# Sequential replacements in an antibody Fv modelled against an Acaryochloris ParB/Sulfiredoxin domain

Target, a ParB/Sulfiredoxin domain-containing protein from Acaryochloris: MSIHRYDLQLTENLSISKIKIDQEIQVLSKSNDAVISEFAEAMRKGADFPPITVFYDGSEYWLADGFSRIKAKEANGDSYILAEVEFGSRHEAKLYAVVTNTNQKSN

Starting antibody Fv, heavy chain (HC) and light chain (LC): VH: QVQLQQSGGGSVKPGGSLKLSCSASGFTFDPFIDSWVRQTPEKRLEWVASMLNNGNTYYPDTVKGRFTISRDTVKNIVYLQMSSLRSEDTAMYYCVRRVPSQYYWGQGTTVTVSS VL: DVLLTQTPLSLPVSLGEQASISCRSSQSLLHKGFLNYLEWYLQKPGQSPKLLIYKASNRASGVPDRFSGSGSGTDFTLKISRVEAEDLGIYYCFQNLYTPLTFGGGTKLEIK

Predicted structure:
């Protein structure tokens, strides 16, 4: 049996300007300036970061994970970021962000 | 008008080759996933190839090394090159383009492999 | 490979009745705690398959609200609240979490 989790994961080097954030999750995604500076410096030194997660509904890309990574890329003057693209709605991106953020907080 | 139009099917002897074409029209410039799915005479559906937007390709073991999905991005045509064909490859072949909240299917092309 | 088992294989109904079709996966299709990578298709006679439901419970564009999908992990159900003549055909479940991507064996919805 040949089973490969996530083999068909769509990944793009996505323009940051195309990425939107649902109003209801902006509070949950607050970024710490110290964390943003730390990530930005690590990126300038060549550290590899995991792709962010976005949901694409056919019109807009909705951010679901990677709020500090985007801000760090912006701080470095970058226009693009590596993203895992899930086909789905704004609502699904919001749910994903809430579930992921809640799990991180419980750690 | 969004459409996937297929061509290139037919009859061939075992060991032979065929190339299927799937012309895509009316699609916007969105990320998408192209796939080929076949339907056996017993009506079972079987995935046989996918190509992601970045050009990465994937195949089940049943066709790996014999089938190749490819794409002409200028003409907006998706191909399935089939070689070393076997009788069990006899099926209706569909091209499928996945976009958000919708899958578009071509009309199907029959491939018959028999002596 | 992920095996999808559909029941029943054939489902005779009268028009206006509710219909229920089951799909069981040999492995969990749940990703990240809430994304279920399970889809439902309808193939009407002489036509290509058409997407009805994606991610277990989301209706595709243009699909009437009498169709609903439910379930999580390994057990999934498609329900049709009031069967109409245009709903007749073969229903397939499909998983797209693991390669090889796999379909269920189909359930034929037909007039009693």
């Amino acid at each position: 049996m040949s089973i490969h989790r996530y083999d068909l994961q769509l990944t793009e080097n996505l323009s940051i300007s195309k990425i939107k954030i649902d109003q209801e999750i902006q509070v949950l995604s607050k970024s710490n300036d110290a964390v943003i500076s730390e990530f930005a410096e690590a990126m300038r030194k060549g550290a590899d970061f995991p792709p962010i997660t976005v949901f694409y509904d056919g019109s807009e890309y909705w951010l679901a994970d990677g709020f500090s990574r985007i801000k760090a890329k912006e701080a470095n003057g970058d226009s693009y970021i590596l993203a895992e693209v899930e086909f789905g709605s704004r609502h699904e991106a919001k749910l994903y962000a809430v579930v992921t953020n809640t799990n991180q907080k419980s750690n | 008008q969004v459409q996937l139009q297929q061509s290139g099917g037919g009859s061939v002897k075992p060991g032979g080759s065929l190339k299927l074409s799937c012309s895509a029209s009316g699609f916007t410039f969105d990320p998408f996933i192209d796939s080929w799915v076949r339907q056996t005479p017993e009506k079972r559906l079987e995935w046989v190839a996918s190509m992601l937007n970045n050009g990465n390709t994937y195949y089940p073991d049943t066709v790996k090394g014999r089938f190749t999905i490819s794409r002409d991005t200028v003409k907006n045509i998706v191909y399935l090159q089939m070689s070393s064909l076997r009788s069990e490859d006899t099926a209706m072949y569909y091209c499928v383009r996945r976009v958000p909240s919708q899958y578009y299917w071509g009309q199907g092309t029959t491939v018959t492999v028999s002596s | 490979d992920v095996l999808l088992t559909q029941t029943p294989l054939s489902l005779p109904v009268s028009l206006g009745e509710q219909a229920s079709i089951s799909c069981r996966s040999s492995q969990s299709l749940l990703h990240k705690g809430f994304l279920n990578y399970l889809e439902w298709y309808l193939q009407k006679p002489g036509q290509s398959p058409k997407l009805l439901i994606y991610k277990a419970s989301n209706r595709a564009s243009g699909v009437p609200d009498r169709f609903s999908g439910s379930g999580s992990g390994t057990d999934f159900t498609l329900k049709i609240s009031r069967v109409e003549a245009e709903d007749l055909g073969i229903y397939y479940c499909f998983q797209n979490l693991y390669t090889p991507l796999t379909f269920g064996g189909g359930t034929k919805l037909e007039i009693k």

Residues were numbered sequentially along each chain shown. All structures and outcomes were computed, not measured, so experiments might show different effects on binding.

The modelled site combined the target's N-terminal stretch (Ile3 to Glu12), strand residues Phe55, Tyr56, Tyr61 and Glu84 to Phe87, and a helix carrying Glu92, Leu95, Tyr96 and Val99. It therefore offered greasy and aromatic surface edged with acidic groups. In the starting model, HC mainly met Tyr56, Phe87, Asp7 and Leu8, while LC covered the helix and reached Glu86 and Glu92. In each round, replacements were made on the best design so far, the parent sequence.

## 1. Round 1: HC N53S/LC H31K/LC N96Y

In CDR-H2, HC Asn53 lay at the edge of contact with target Leu10 and Glu12. LC His31, in CDR-L1, packed against Tyr6, and LC Asn96, in CDR-L3, had no steady contact. The combination outperformed the starting design in silico and became the parent sequence. Ser53 stayed near Leu10, Lys31 moved close to Asp7, Gln9 and Glu86, and Tyr96 still lacked a steady partner. Placing a positive charge near acidic residues may have helped, though the three effects were not separated.

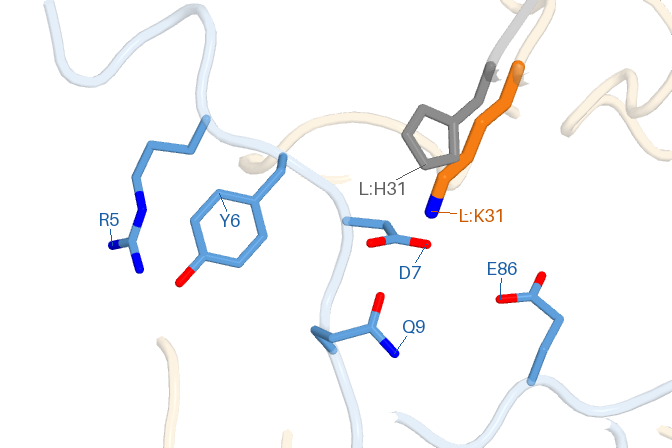
Close-up of LC H31K, with the old side chain in gray, the new one in orange and target residues Arg5, Tyr6, Asp7, Gln9 and Glu86 in blue. Throughout, dashed lines are the polar contacts of just the one model drawn; the text counts only contacts that most of the models share.

## 2. Round 2: HC L52Y/LC K31H/LC Y96M

HC Leu52 (CDR-H2) packed against target Leu10; LC Lys31 sat near Asp7, Gln9 and Glu86; LC Tyr96 had no steady contact. Together, these replacements were expected to hurt binding, and the parent sequence was kept. Tyr52 covered Gln9 as well as Leu10, but His31 was left only near Gln9, and Met96 gained nothing. Weaker positive charge at LC 31 is one plausible contributor.

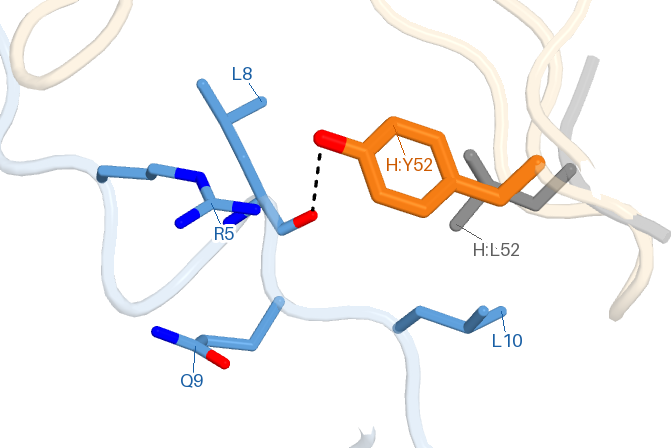
Close-up of HC L52Y with target residues Arg5, Leu8, Gln9 and Leu10.

## 3. Round 3: HC S50A/LC Y96W/LC L101R

HC Ser50 (CDR-H2) lay near target Leu8, LC Tyr96 was without a steady contact, and LC Leu101 (CDR-L3) packed on Leu8. The predicted effect was negative, so the parent sequence stayed in place. Arg101 formed a salt bridge with Asp7, and Trp96 came near the same residue, while Ala50 lost its slight contact. LC Thr99 also lost its packing on Leu8. The contacts do not show why a new salt bridge accompanied a poorer prediction.

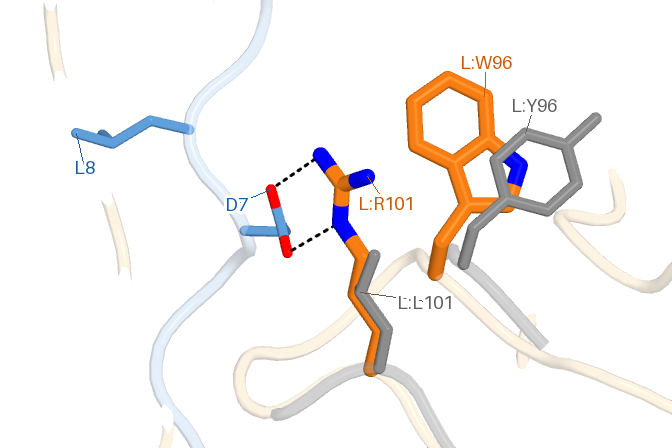
Close-up of LC L101R and LC Y96W with target residues Asp7 and Leu8.

## 4. Round 4: HC F29L/HC Y58L/LC L97H

HC Phe29 (CDR-H1) packed on target Gly58, and HC Tyr58 (CDR-H2) on Leu8. LC Leu97 (CDR-L3) hovered near Arg5, Tyr6 and Asp7. This set underperformed the parent sequence in silico and was not carried forward. Leu29 lost its steady contact, whereas Leu58 packed on Asp7 and Leu8, and His97 packed on Tyr6 and paired with it backbone to backbone. Losing the larger aromatic side chain at HC 29 may have contributed.

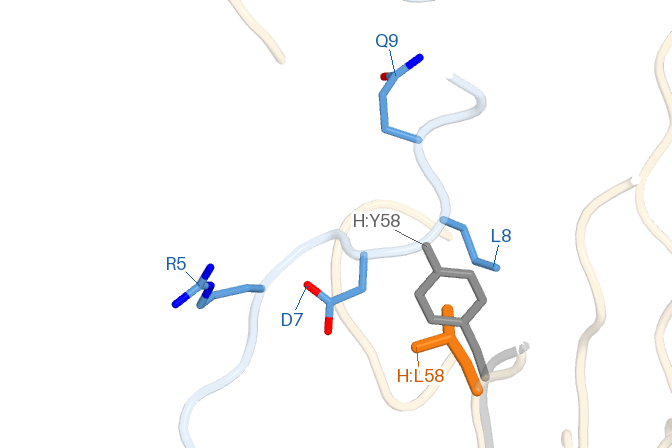
Close-up of HC Y58L with target residues Arg5, Asp7, Leu8 and Gln9.

## 5. Round 5: HC Y58N/HC V99L/LC K32R

HC Tyr58 packed on target Leu8, HC Val99 (CDR-H3) lay near Phe87, and LC Lys32 (CDR-L1) packed on Tyr96. The combination was computed to be strongly unfavorable; the parent sequence remained unchanged. Asn58 and Leu99 broadly kept the earlier contacts, and Arg32 added a salt bridge with Asp65 and a hydrogen bond to Tyr96. Elsewhere, HC Pro100 lost its packing on Asp57. These contacts do not explain so large a drop.

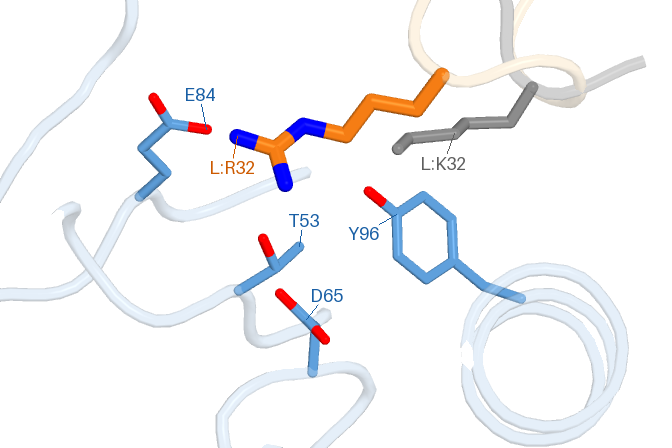
Close-up of LC K32R with target residues Thr53, Asp65, Glu84 and Tyr96.

## 6. Round 6: HC P31I/LC L97Y

HC Pro31 (CDR-H1) packed against target Leu10, Tyr56, Tyr61 and Phe87, while LC Leu97 made only slight contact with Arg5, Tyr6 and Asp7. The pair was predicted to boost binding and was adopted as the new parent sequence. Ile31 kept all four partners and added Glu12 and Val85; Tyr97 packed on Tyr6. A larger aliphatic side chain probably suited this greasy patch, although the pair was tested only together.

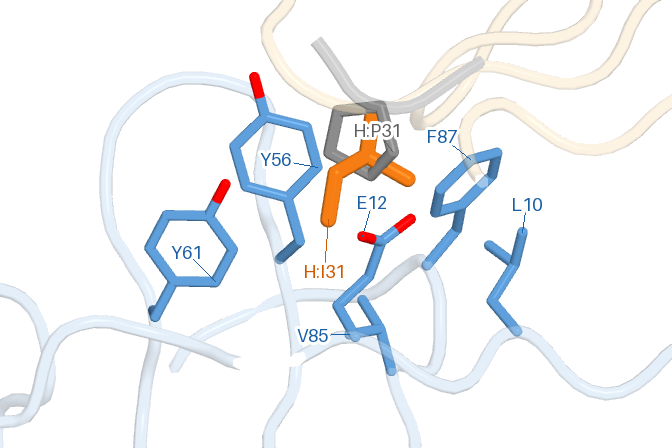
Close-up of HC P31I with target residues Leu10, Glu12, Tyr56, Tyr61, Val85 and Phe87.

## 7. Round 7: HC D30E/HC L52S/HC R98H

HC Asp30 (CDR-H1) hydrogen-bonded to target Tyr56 through its backbone and also to Tyr61. HC Leu52 packed on Leu8 and Leu10, and HC Arg98 (CDR-H3) on Phe87. The joint effect was computed to be favorable, and all three replacements entered the parent sequence. Glu30 kept both hydrogen bonds and added a salt bridge with Lys18, Ser52 merely approached Leu10, and His98 still packed on Phe87. The longer acidic side chain, able to pair with Lys18, offers a likely but unisolated reason.

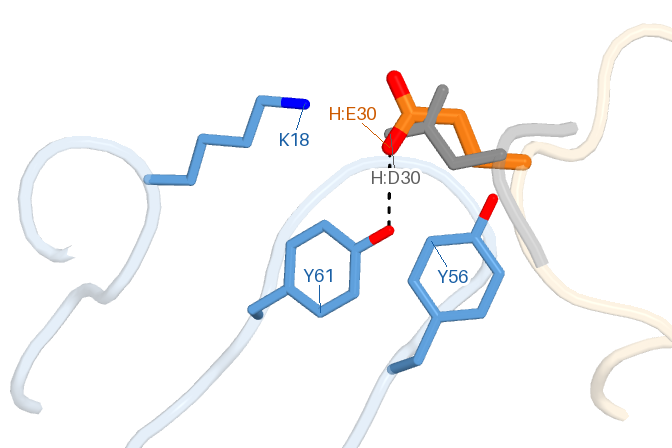
Close-up of HC D30E with target residues Lys18, Tyr56 and Tyr61.

## 8. Round 8: HC F32Y/HC S52W/HC P100K

HC Phe32 (CDR-H1) lay near target Leu10 and Phe87, and HC Ser52 near Leu10. HC Pro100 (CDR-H3) packed on Tyr56, Asp57, Gly58 and Phe87. Binding was predicted to diminish, leaving the parent sequence as it was. Tyr32 stayed near Phe87, and Trp52 gained packing on Leu10 and Phe87 plus a hydrogen bond to the backbone of Leu8. Lys100, however, kept only Asp57. A charged side chain may have suited the aromatic surroundings of HC 100 poorly.

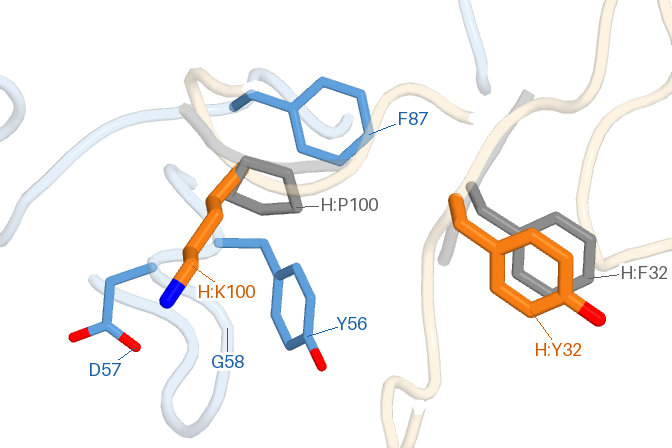
Close-up of HC P100K and HC F32Y with target residues Tyr56, Asp57, Gly58 and Phe87.

## 9. Round 9: HC I31V/HC S52G

HC Ile31 packed on target Leu10, Glu12, Tyr56, Tyr61 and Phe87, while HC Ser52 only neared Leu10. In silico, the double replacement performed about as well as the parent sequence, which was retained. Val31 held Tyr56, Tyr61 and Phe87 and gained Val85, but lost its packing on Leu10 and Glu12; Gly52 remained near Leu10. Both changes kept the character of the original side chains, aliphatic at 31 and small at 52, which fits the neutral result.

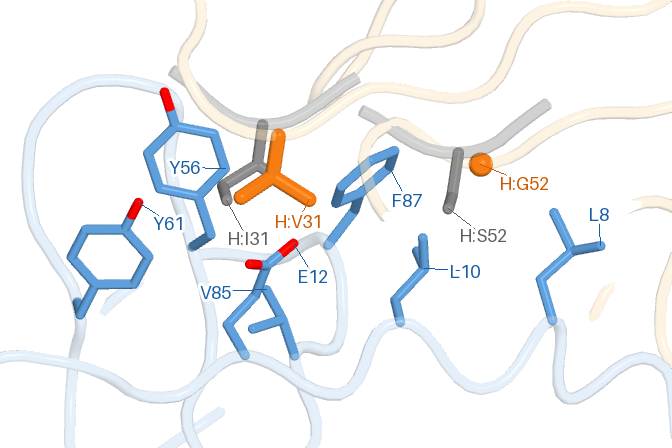
Close-up of HC I31V and HC S52G with target residues Leu8, Leu10, Glu12, Tyr56, Tyr61, Val85 and Phe87.

## 10. Round 10: HC Y58L/LC Y97M

HC Tyr58 hydrogen-bonded to the backbone of target Asp7 and packed on Asp7 and Leu8; LC Tyr97 packed on Arg5. No appreciable change in binding was predicted, and the parent sequence was kept. Leu58 gave up the hydrogen bond but packed on Tyr6, Asp7 and Leu8, and Met97 paired with Tyr6 backbone to backbone. Retained nonpolar packing at HC 58 may have offset the lost polar contact.

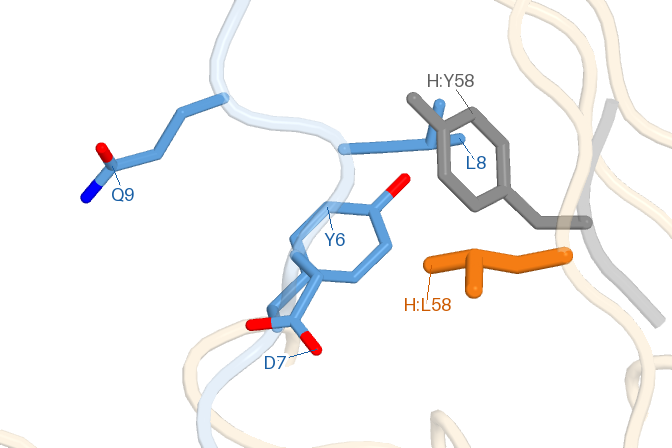
Close-up of HC Y58L with target residues Tyr6, Asp7, Leu8 and Gln9.

## 11. Round 11: HC P100G/LC Y98Q

HC Pro100 packed on target Tyr56, Asp57, Gly58 and Phe87, and LC Tyr98 (CDR-L3) on Ile3, His4 and Arg5. The two replacements were expected to hurt, and neither was carried forward. Gly100 retained only slight contacts, while Gln98 packed on Arg5 alone. Glycine has no side chain with which to fill the space left by proline, a probable part of the loss; the share due to Gln98 is unknown.

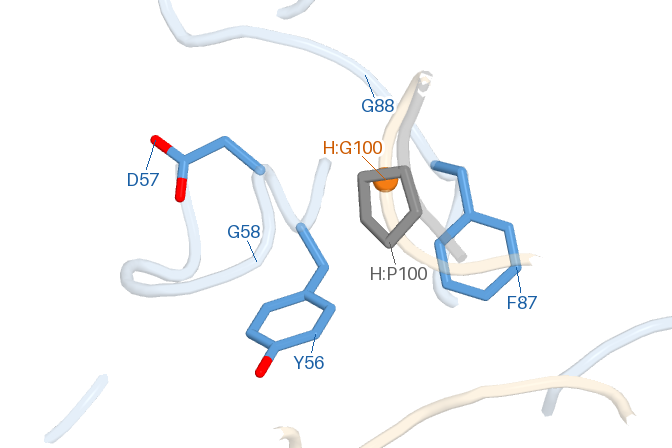
Close-up of HC P100G with target residues Tyr56, Asp57, Gly58, Phe87 and Gly88.

## 12. Round 12: LC F34W/LC L101F

LC Phe34 (CDR-L1) packed on target Leu95 and Tyr96, and LC Leu101 had no steady contact. This pair underperformed in silico, so the parent sequence stood. Trp34 kept both partners and added Val99, and Phe101 packed on Leu8. Elsewhere, HC Ile31 lost Leu10 and LC Tyr98 lost Ile3. The local gains leave the poorer ranking unexplained.

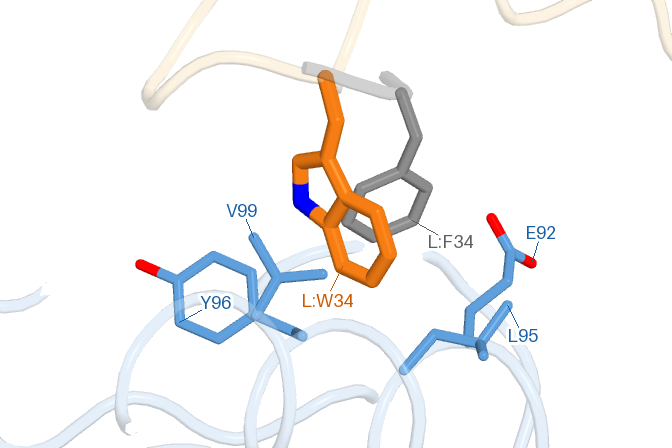
Close-up of LC F34W with target residues Glu92, Leu95, Tyr96 and Val99.

## 13. Round 13: HC E30M/HC F32L/HC P100Y

HC Glu30 held a salt bridge with target Lys18, a backbone hydrogen bond to Tyr56 and another hydrogen bond to Tyr61. HC Phe32 lay near Leu10 and Phe87, and HC Pro100 packed on Tyr56, Asp57, Gly58 and Phe87. The predicted effect was strongly negative, and the parent sequence was left intact. Met30 had no steady contact, Leu32 only neared Phe87, and Tyr100 exchanged Phe87 for Gly88. Uncharged methionine could not replace the salt bridge, a likely contributor.

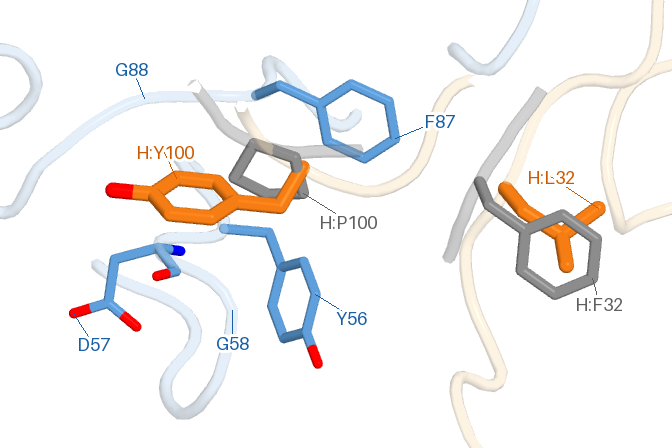
Close-up of HC P100Y and HC F32L with target residues Tyr56, Asp57, Gly58, Phe87 and Gly88.

## 14. Round 14: HC F29Y/HC Y58H/LC T99W

HC Phe29 packed on target Gly58, HC Tyr58 contacted Asp7 and Leu8 by packing and a hydrogen bond to the Asp7 backbone, and LC Thr99 (CDR-L3) lay near Asp7. The set was predicted to be neutral, and the parent sequence did not change. Tyr29 kept Gly58, His58 lost all steady contact, and Trp99 shifted towards His4. Retaining an aromatic ring at HC 29 may have helped, but the contacts do not show how the loss at HC 58 was absorbed.

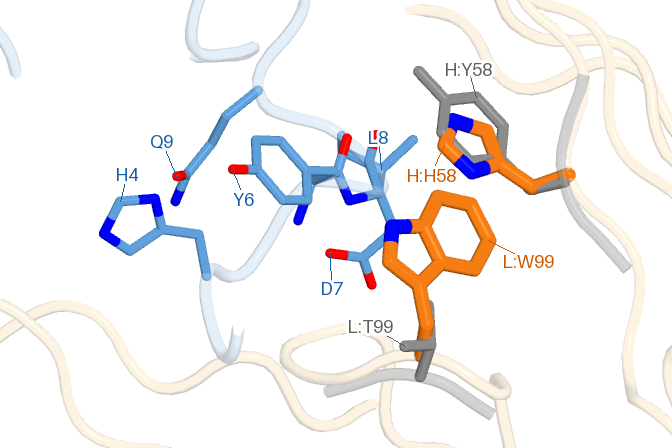
Close-up of LC T99W and HC Y58H with target residues His4, Tyr6, Asp7, Leu8 and Gln9.

## 15. Round 15: HC F32Y/HC Y58D

HC Phe32 was near target Leu10 and Phe87; HC Tyr58 again packed on Asp7 and Leu8 and hydrogen-bonded to the Asp7 backbone. The pair matched the parent sequence in silico without displacing it. Tyr32 kept its slight contacts, and Asp58 only approached Tyr6 and Leu8. New hydrogen bonds from HC Ser50 to Tyr6 and between the backbones of LC Thr99 and His4 may have compensated.

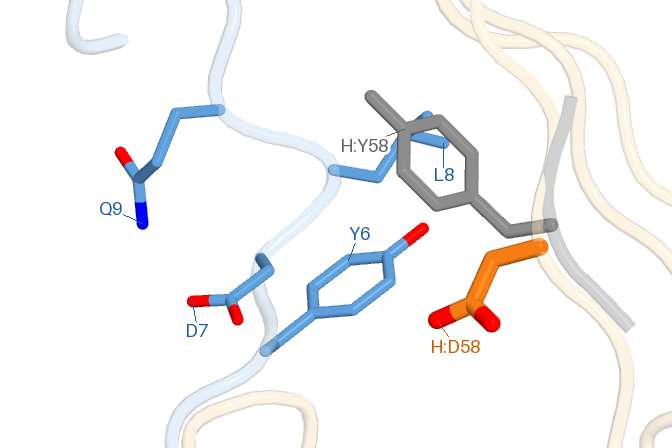
Close-up of HC Y58D with target residues Tyr6, Asp7, Leu8 and Gln9.

## 16. Round 16: HC E30P/HC I31V

HC Glu30 joined target Lys18, Tyr56 and Tyr61 through its salt bridge and hydrogen bonds, beside HC Ile31 on Leu10, Glu12, Tyr56, Tyr61 and Phe87. The double replacement was computed to be unfavorable, and the parent sequence was retained. Pro30 packed on Tyr56 but lost every polar link, whereas Val31 lost only Glu12. Because I31V had also been part of a neutral pair, the missing acidic group at HC 30 is the likelier cause.

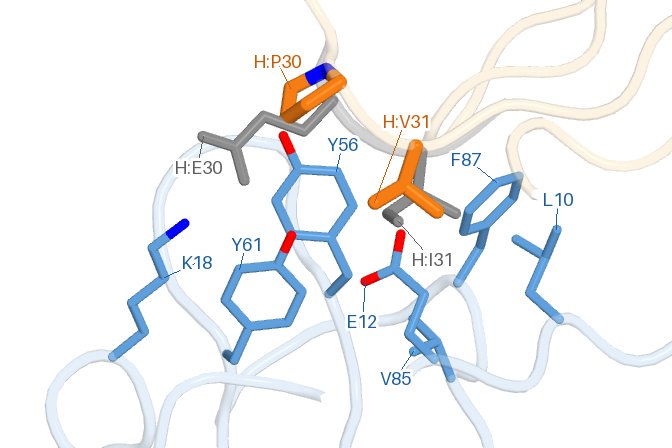
Close-up of HC I31V and HC E30P with target residues Leu10, Glu12, Lys18, Tyr56, Tyr61, Val85 and Phe87.

## 17. Round 17: LC L35M/LC L101Q

LC Leu35 (CDR-L1) packed on target Phe55 and Tyr96, and LC Leu101 had no steady contact. Predicted binding was essentially level with the parent sequence, which remained in place. Met35 kept both partners, and Gln101 packed on Tyr6. One flexible nonpolar side chain probably substituted adequately for another at LC 35.

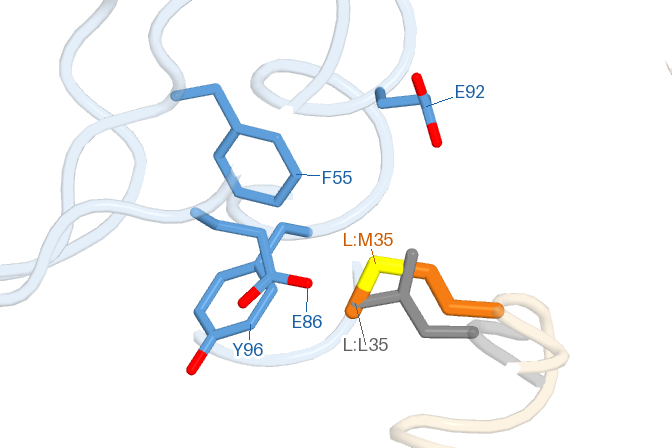
Close-up of LC L35M with target residues Phe55, Glu86, Glu92 and Tyr96.

## Final design

The best design overall was the parent sequence established in round 7, which combined the replacements of rounds 1, 6 and 7. It was predicted to outperform the starting design by a large margin, with a confidently modelled interface.

Final design, HC and LC: VH: QVQLQQSGGGSVKPGGSLKLSCSASGFTFEIFIDSWVRQTPEKRLEWVASMSSNGNTYYPDTVKGRFTISRDTVKNIVYLQMSSLRSEDTAMYYCVRHVPSQYYWGQGTTVTVSS VL: DVLLTQTPLSLPVSLGEQASISCRSSQSLLKKGFLNYLEWYLQKPGQSPKLLIYKASNRASGVPDRFSGSGSGTDFTLKISRVEAEDLGIYYCFQYYYTPLTFGGGTKLEIK

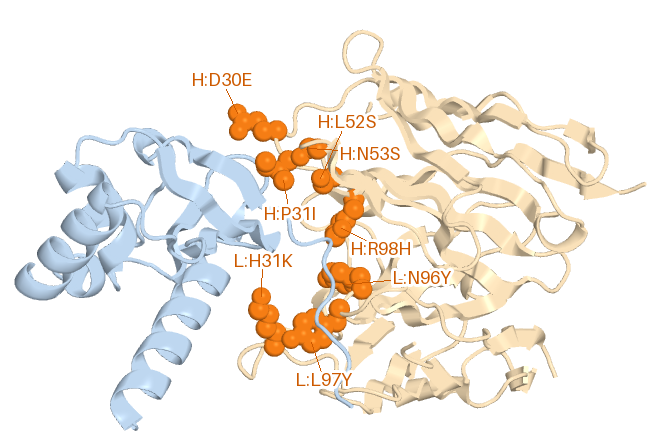
The whole final complex, with the target in pale blue, the binder in pale orange and side chains that differ from the start as orange spheres.

## What this target wants from a binder

The predictions favor an acidic residue at HC 30, where glutamate can pair with target Lys18; both sets that removed the acid fared worse. Beside it, HC 31 favors an aliphatic side chain against Leu10, Tyr56, Tyr61 and Phe87, with isoleucine preferred and valine apparently tolerated. Proline is the best-supported choice at HC 100: lysine, glycine and tyrosine all appeared in losing sets, though never alone. HC 52 seems to favor a small residue, since serine and glycine did well while tyrosine and tryptophan came with losses. HC 29 appears to favor an aromatic ring over Gly58.

On LC, lysine at 31 suits the acidic surroundings of Asp7, Glu84 and Glu86. Lys55, never varied, bridged Glu92, and Tyr37, also unvaried, hydrogen-bonded to Glu86. Nonpolar side chains at 34 and 35 cover Leu95, Tyr96 and Phe55; methionine was tolerated at 35, but tryptophan at 34 came with a loss.

HC 58 looks permissive: leucine, histidine and aspartate each appeared in neutral sets, so its contacts with Asp7 and Leu8 seem dispensable. New contacts alone were a poor guide, as arginine at LC 32 or LC 101 formed salt bridges in sets that ranked lower. The predictions therefore advise against giving up the acid at HC 30 or the proline at HC 100, and against adding bulk at HC 52. Most replacements were tested in combination, so these preferences remain provisional.